The target is a YolD-like family protein from Staphylococcus warneri.

Target sequence: MLSDDQLSDLNFRLHQSLQLNQPVVVQYYDDGYFKSIELNIERIDAITFEVEGYPSHFSDKFKLSLLDIVRISPT

Starting nanobody (VHH) sequence: DVQLVESGGGLVQAGGSLRLSCAASGFTFSSYPMYWGRQAPGKGREWVSGISRNGGSTAYASSVKGRFTISRDNAKNTLYLQMNNLKPEDTALYYCVKYKFRYLWLANGLEDLAYWGQGTQVTVSS

This is the structural model for those sequences.
Amino acid sequence: MLSDDQLSDLNFRLHQSLQLNQPVVVQYYDDGYFKSIELNIERIDAITFEVEGYPSHFSDKFKLSLLDIVRISPT
Amino acid sequence: DVQLVESGGGLVQAGGSLRLSCAASGFTFSSYPMYWGRQAPGKGREWVSGISRNGGSTAYASSVKGRFTISRDNAKNTLYLQMNNLKPEDTALYYCVKYKFRYLWLANGLEDLAYWGQGTQVTVSS
């Protein structure tokens, strides 16, 4: 369970990527493992908690649940 | 009621500096990230900089990074923007911004749920 400080930092970096169009490093939980991916986050759905972004300009969109995200860091 | 009052704008020559302040009231300032936005004549609003609630993390638009410094004083409920090496393209109305909720995923549409102050004008002449 993430602390209030961890949620605050996550929120801050989501805003950075969404509003400044800057890449961020997303660490998330997937099937028993922690993974990392660098994304330009494009959209967050507040109803489904789906987060959507691009790993690069030429990649397909990458989608994950906000509920699986552990940390978002600047590049 | 949430109130955000910007000050410190003015007319300055290119290469000059200004320090903006935002006095905040009506909410627990130290619980929220805070942001600066701006709007140049004839253009839409753009985000300039942000700072986490405890001041430990900052972010900047690429156009201002290295020239502008955001800071906050939670004891004084005040947000700051130090602007150095100002350029004519920095000419804009500058706004202090607070989102309604502490987390953006509690909202649908970020701009619809943000409080913007009245703004302070920065004009940079060549």

All structures and binding effects described here are computed and would need to be confirmed by experiment.

Step 1 introduces P33T in CDR1 and A107I in CDR3 of the binder. P33 grazes target N11 and F12, and A107 grazes target A46. As far as predicted binding goes, the pair is detrimental. T33 packs against target F12, I107 stays marginal, and binder Y35 and R53 gain polar contacts with target H15 and D4. These contacts do not explain the decline, and the starting design remains the parent sequence.

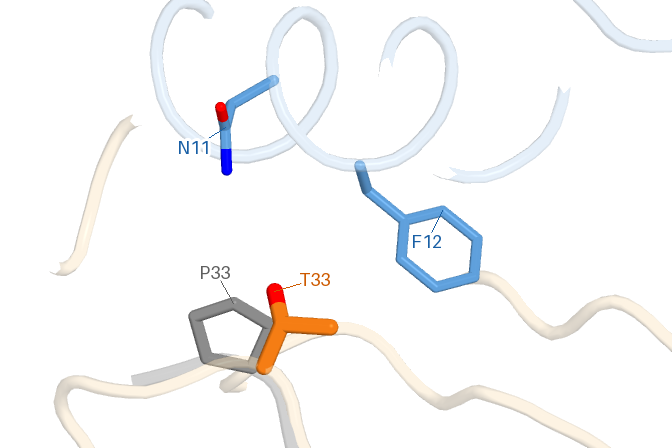
P33T beside target N11 and F12, with the old side chain in gray, the new one in orange and target residues in blue. Throughout, dashed lines are the polar contacts of just the one model drawn; some don't hold up in repeat predictions, and the text doesn't count them.

Step 2 combines P33D with I51L in CDR2. Both original residues lightly touch target F12, and P33 also approaches target N11. On this prediction, the substitutions would make binding stronger. D33 hydrogen-bonds to target N11 and packs against F12, while L51 remains peripheral. The carboxylate's new bond is a plausible cause, although neither change is tested alone. Both enter the parent sequence.

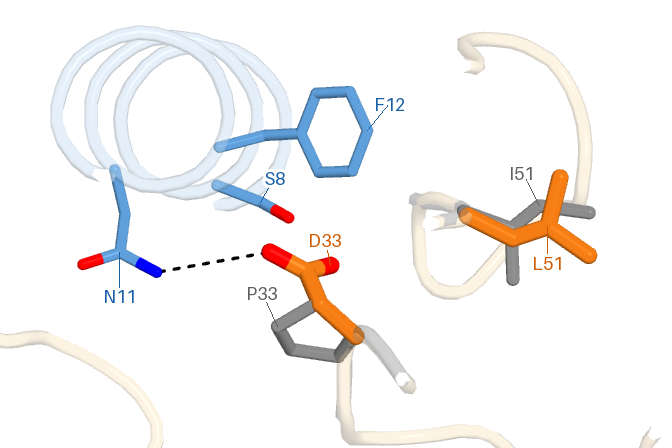
P33D and I51L with target S8, N11 and F12.

Step 3 makes Y99F and L104T in CDR3. Y99 packs against and hydrogen-bonds to target H15, and L104 lies against target L14, H15 and I44. Binding after these changes is predicted to be weaker. F99 keeps the packing but lacks the bonding hydroxyl. T104 trades its packing for an extra hydrogen bond to target N11, and binder W105 loses target L7 and L10. Reduced hydrophobic burial may contribute, and neither substitution is kept.

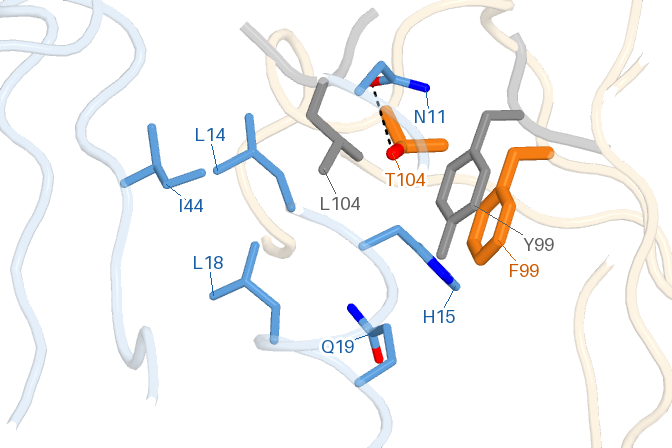
L104T and Y99F with target N11, L14, H15 and I44.

Step 4 pairs R53W in CDR2 with Y103H in CDR3. R53 forms a salt bridge with target D5 and contacts S8, while Y103 covers target helix residues L7, S8 and N11. The computed outcome is a large loss of binding, and the pair is discarded. No reliable complex is obtained, so the lost charge and the smaller, more polar ring at 103 are only possible explanations.

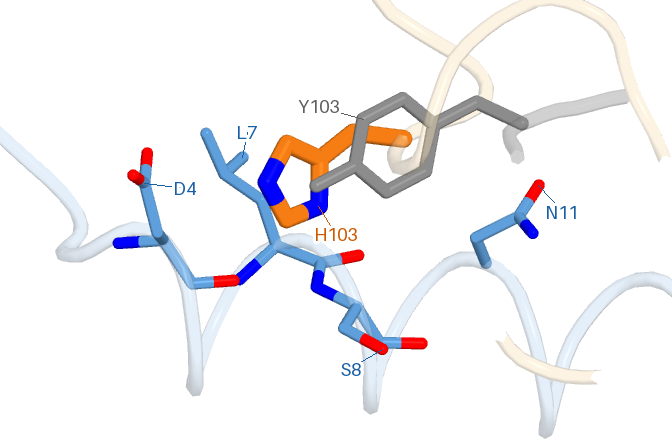
Y103H with target D4, L7, S8 and N11.

Step 5 places G50I and S57W in CDR2, where G50 skims target F12 and S57 rests against it. In this variant, predicted recognition of the target is far poorer than in the parent sequence, which is retained. The binder cannot be placed with confidence. A β-branched isoleucine and a bulky indole may be hard to fit together around target F12.

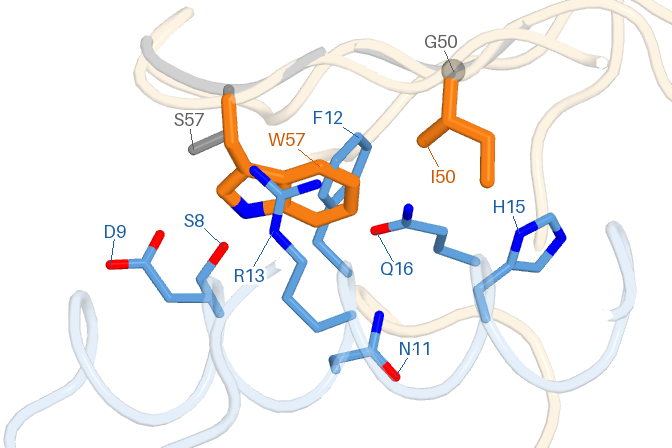
S57W and G50I overlaid on the parent pose, near target D9, F12, R13, H15 and Q16.

Step 6 tests S57K with N108L in CDR3. S57 contacts target F12, and N108 brushes the target loop residues A46 and I47. For modelled binding, the pair is roughly neutral, and it is not carried forward. K57 packs along target D9, F12 and R13 and forms a salt bridge with D9, while L108 stays marginal. Losses elsewhere, including the backbone bond from binder R102 to target N11, may cancel the gains.

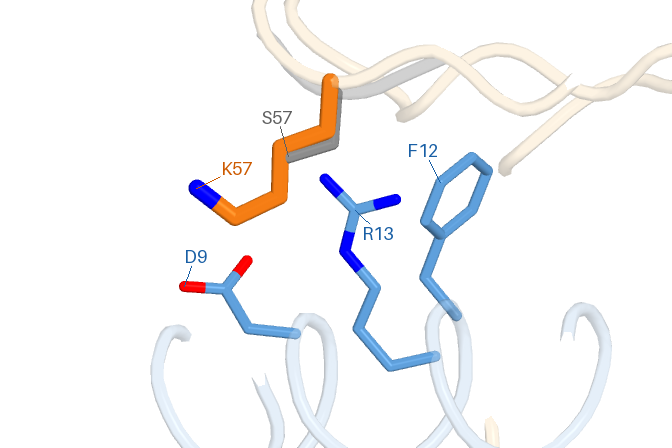
S57K with target D9, F12 and R13.

Step 7 makes G50R and N108Y, replacing residues that only skirt target F12 and target A46 and I47, respectively. On this prediction, the pair would make binding much weaker, so the parent sequence stands. There is no dependable pose to inspect, but burying a charge beside the target's phenyl ring could be costly.

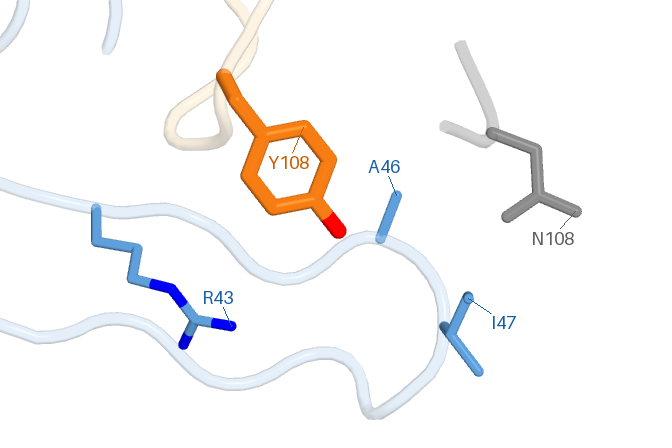
N108Y overlaid on the parent pose, with target R43, A46 and I47.

Step 8 introduces R53K and Y103V. R53 pairs with target D5 and touches S8, and Y103 spans target L7, S8 and N11. Binding after these substitutions is expected to be weaker, and both are dropped. K53 forms salt bridges with target D4 and D5, but V103 hardly reaches N11, and binder L104 loses target L14. With the charge pairing preserved, the short valine is the likelier cause.

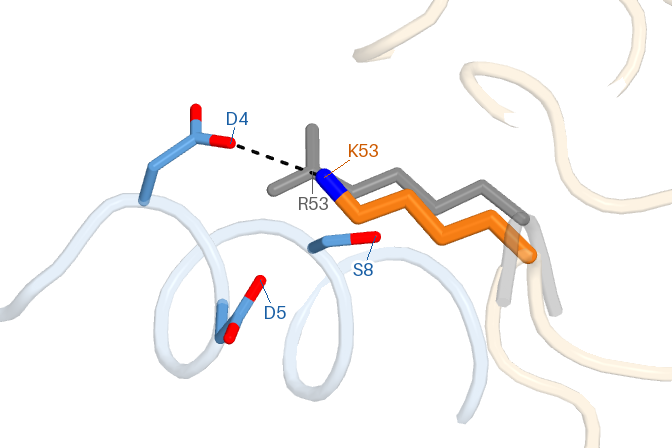
R53K with target D4, D5 and S8.

Step 9 alters CDR3 with Y99A, L104Q and L110W. Y99 engages target H15, L104 packs against target L14, H15 and I44, and L110 has no consistent contact. The predicted outcome is a loss of binding, and the set is rejected. W110 reaches target H15 and Q19, but A99 disengages and Q104 keeps only its backbone bond to target N11. As in step 3, binder W105 loses target L7 and L10, suggesting that Y99, L104 or both help to seat it.

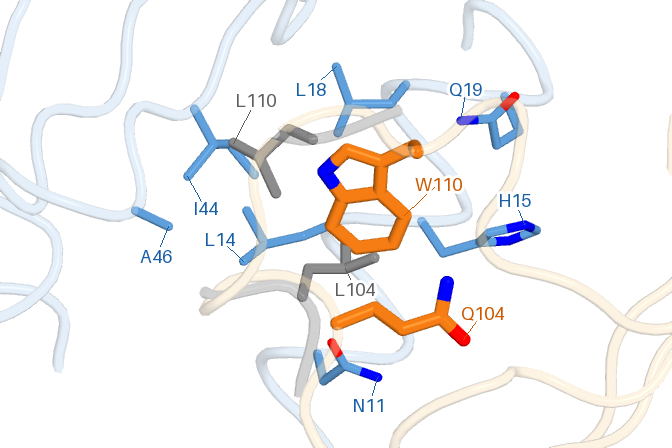
L104Q and L110W with target N11, L14, H15, Q19 and I44.

Step 10 combines T58D in CDR2 with Y103W and W105Q. T58 makes a backbone hydrogen bond to target R13, Y103 covers target L7, S8 and N11, and W105 sits against target L7, L10, N11, L14 and L66. Modelled recognition is far poorer than in the parent sequence, which stays unchanged. D58 and W103 preserve the earlier contacts, whereas Q105 makes no stable contact. Uncovering the target's leucine patch is the most likely reason, though W105Q is not isolated.

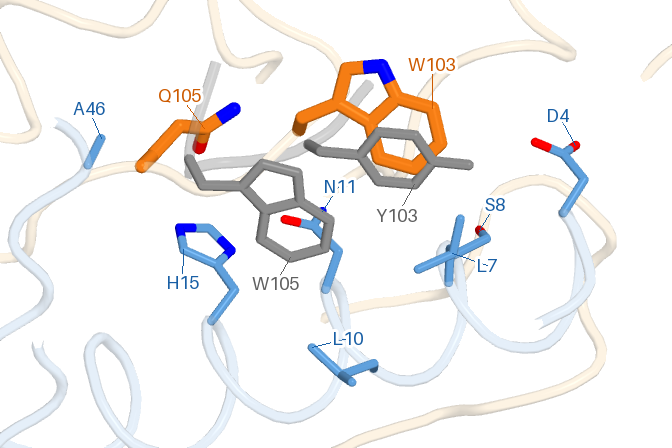
Y103W and W105Q with target L7, S8, L10 and N11.

Step 11 makes G50K, T58Y and Y103M. G50 lies at the edge of target F12, T58 has its backbone bond to target R13, and Y103 rests on target L7, S8 and N11. As far as predicted binding goes, the set is strongly detrimental and is not kept. No trustworthy pose emerges. A charge near target F12 and the missing ring at binder position 103 are both candidate causes.

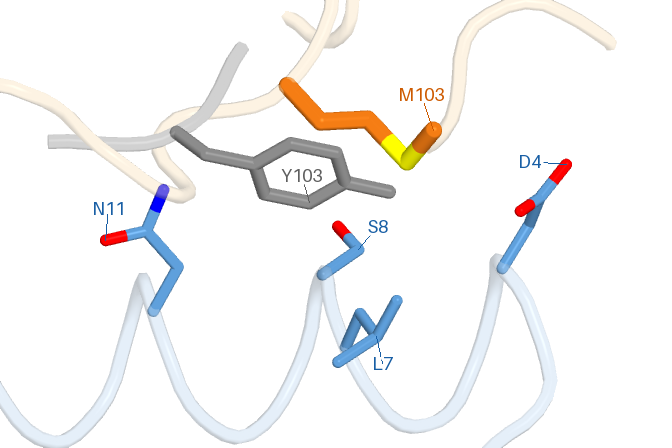
Y103M with target D4, L7, S8 and N11.

Step 12 introduces D33G, R102I and Y103N, all around target N11. D33 hydrogen-bonds to it, R102 in CDR3 makes a backbone bond to it, and Y103 packs against it. On this prediction, the changes would make binding far weaker, and none is retained. The binding mode is uncertain, but changing so many neighbors of target N11 may undermine the hold on that helix.

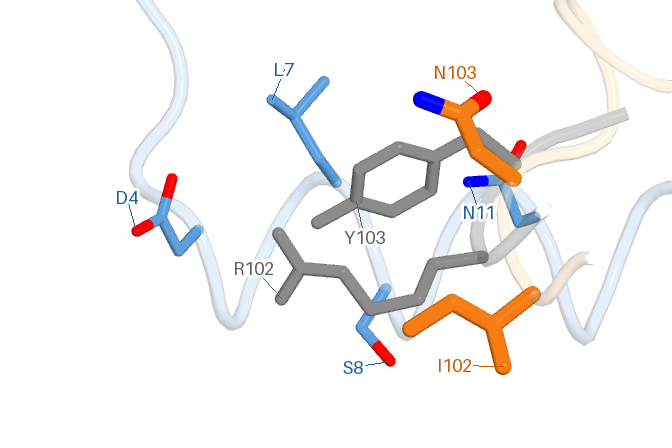
Y103N and R102I with target D4, L7, S8 and N11.

Step 13 tests L51F and A59G in CDR2. L51 scarcely meets target F12, while A59 packs against target F12 and Q16. Computed binding after these substitutions is much weaker, and the parent sequence is kept. F51 stays peripheral, G59 loses close packing, and binder framework residue W47 gains contact with target L20 but loses its hydrogen bond to Q19. The missing methyl group, the added bulk at 51 or both may unsettle this face of the binder.

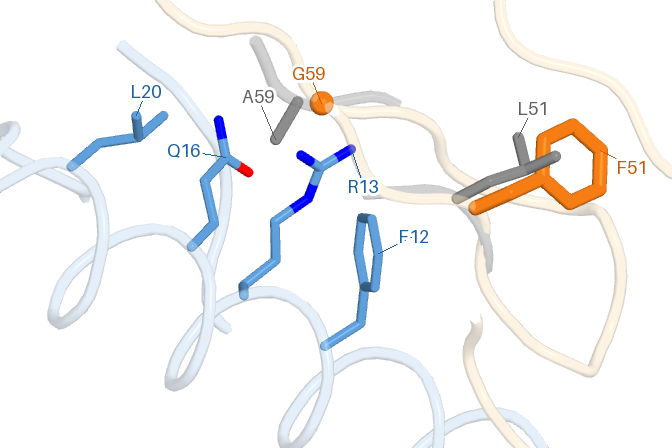
A59G and L51F with target F12, R13, Q16 and L20.

Step 14 makes D33N and Y35F in CDR1. D33 bonds to target N11 and contacts F12, and Y35 leans on target H15. The predicted outcome is no real change in binding, and the pair is not adopted. N33 hydrogen-bonds to target S8 instead and keeps F12, while F35 packs against F12 and H15. Binder S52 and L104 lose some packing, so these similarly shaped replacements appear to exchange contacts of comparable value.

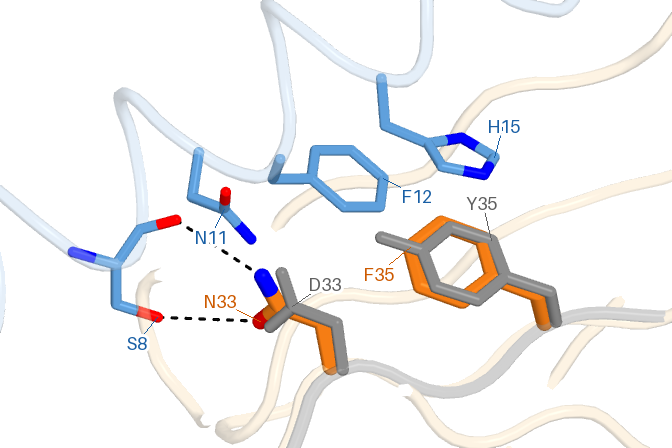
D33N and Y35F with target S8, N11, F12 and H15.

Step 15 pairs G50F with N108W. G50 makes glancing contact with target F12, as N108 does with target A46 and I47. In this variant, recognition is predicted to be far poorer than in the parent sequence, and both changes are discarded. No confident complex is available, although a large, rigid ring at either site could obstruct the binder's approach.

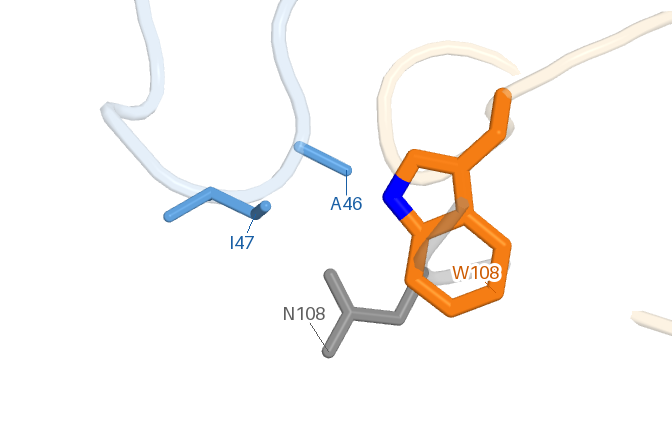
N108W overlaid on the parent pose, with target A46 and I47.

Step 16 combines G50L, Y103F and D112E. G50 grazes target F12, Y103 covers target L7, S8 and N11, and D112 in CDR3 has no persistent contact. For predicted binding, the set is beneficial, and all three enter the parent sequence. L50 packs against target F12, H15, Q16 and L20, and F103 keeps the tyrosine's contacts. The longer E112 reaches target H15 and hydrogen-bonds to it, as binder Y35 now does, while the hydrogen bond of binder Y99 moves to target Q19. Leucine may fill a space that suits charged, aromatic or β-branched residues poorly, but its share of the gain is not isolated.

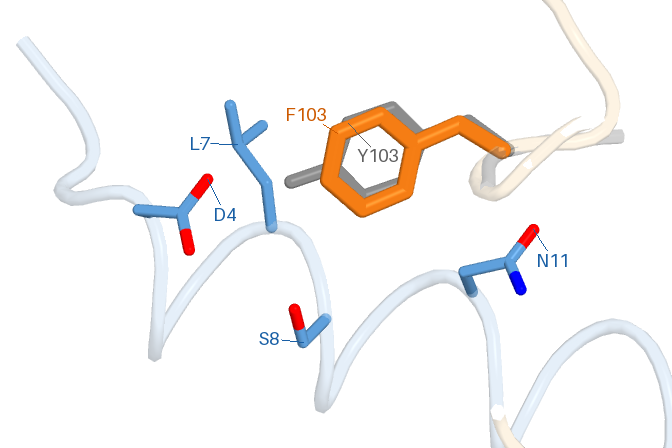
Y103F with target D4, L7, S8 and N11.

Step 17 introduces L50Y, T58L and L104F. L50 contacts target F12, H15, Q16 and L20, T58 now only brushes target F12 and R13, and L104 packs against target L14, H15 and I44. On this prediction, the set would make binding much weaker, and it is rejected. The pose shifts, with Y50 bonding to the target backbone at S8 and D9, binder Y35 leaving target H15, and binder W47 losing its bond to target Q19. L58 makes no steady contact, while F104 keeps the leucine's contacts and adds target L18. A tyrosine too large for the site at 50 is a plausible cause.

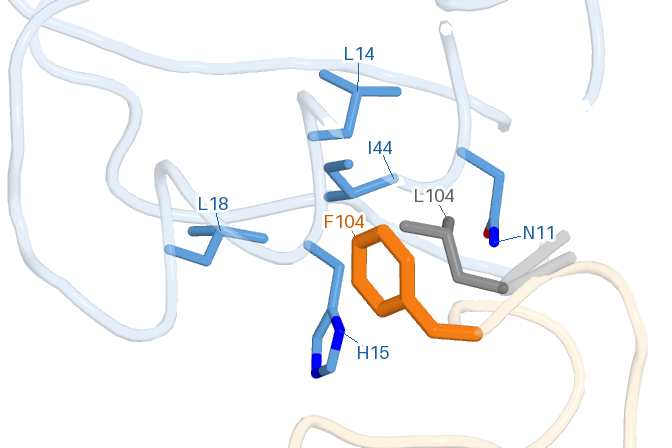
L104F with target N11, L14, H15, L18 and I44.

Step 18 makes D33A and L104S. In the current parent sequence, D33 rests against target F12, and L104 against target L14, H15 and I44. Binding after these substitutions is predicted to be weaker, and neither is kept. A33 hardly reaches target F12, and S104 makes backbone bonds to target N11 and H15 without the packing. Binder E112 also loses target H15, and binder R102 its backbone bond to target N11. The smaller side chains probably leave hydrophobic target surface uncovered.

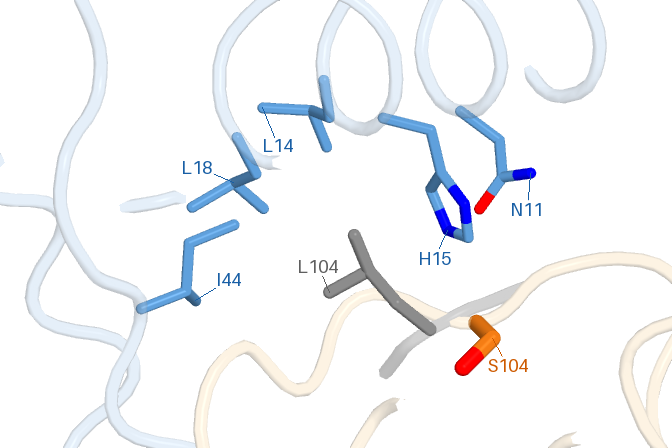
L104S with target N11, L14, H15, L18 and I44.

The best design comes from step 16. It carries P33D, G50L, I51L, Y103F and D112E, has a confidently modelled interface, and is predicted to bind far better than the starting nanobody.

Final sequence: DVQLVESGGGLVQAGGSLRLSCAASGFTFSSYDMYWGRQAPGKGREWVSLLSRNGGSTAYASSVKGRFTISRDNAKNTLYLQMNNLKPEDTALYYCVKYKFRFLWLANGLEELAYWGQGTQVTVSS

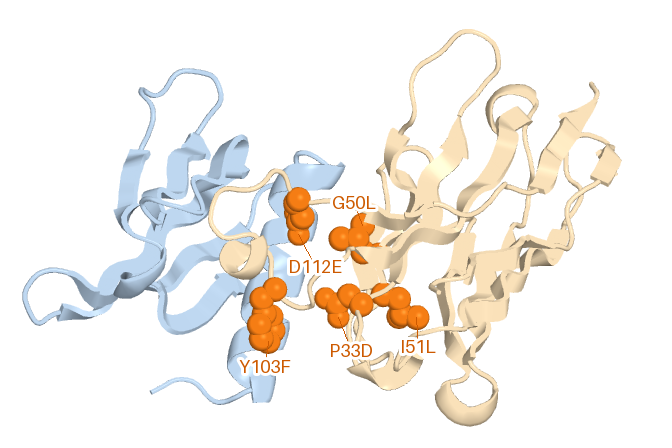
The whole final complex, with the target in pale blue, the binder in pale orange and side chains that differ from the start as orange spheres.

The predictions favor a binder that covers the target's helical surface from D4 to L20 with hydrophobic side chains supported by polar contacts. Because every step changes several residues, the preferences at single positions are inferences. In CDR3, they point to tryptophan at 105 for the target patch of L7, L10, L14 and L66, leucine at 104 for target L14, H15 and I44, and phenylalanine or tyrosine at 103 over target L7, S8 and N11. Around target F12, they point to leucine at binder position 50, alanine at 59, and aspartate or asparagine at 33.

Among polar contacts, the favored design sets positive charges at binder positions 53 and 102 against the acidic end of the target helix, at D4 and D5, and holds target N11 through backbone bonds from R102 and L104. Binder Y35 and E112 hydrogen-bond to target H15, and binder W47 and Y99 to target Q19.

The predictions disfavor variants with polar residues at binder positions 104 or 105, smaller or nonaromatic residues at 103, charged, aromatic or β-branched residues at 50, or glycine at 59 together with phenylalanine at 51. Added hydrogen bonds or salt bridges bring no predicted gain in the variants that also give up hydrophobic packing in CDR3.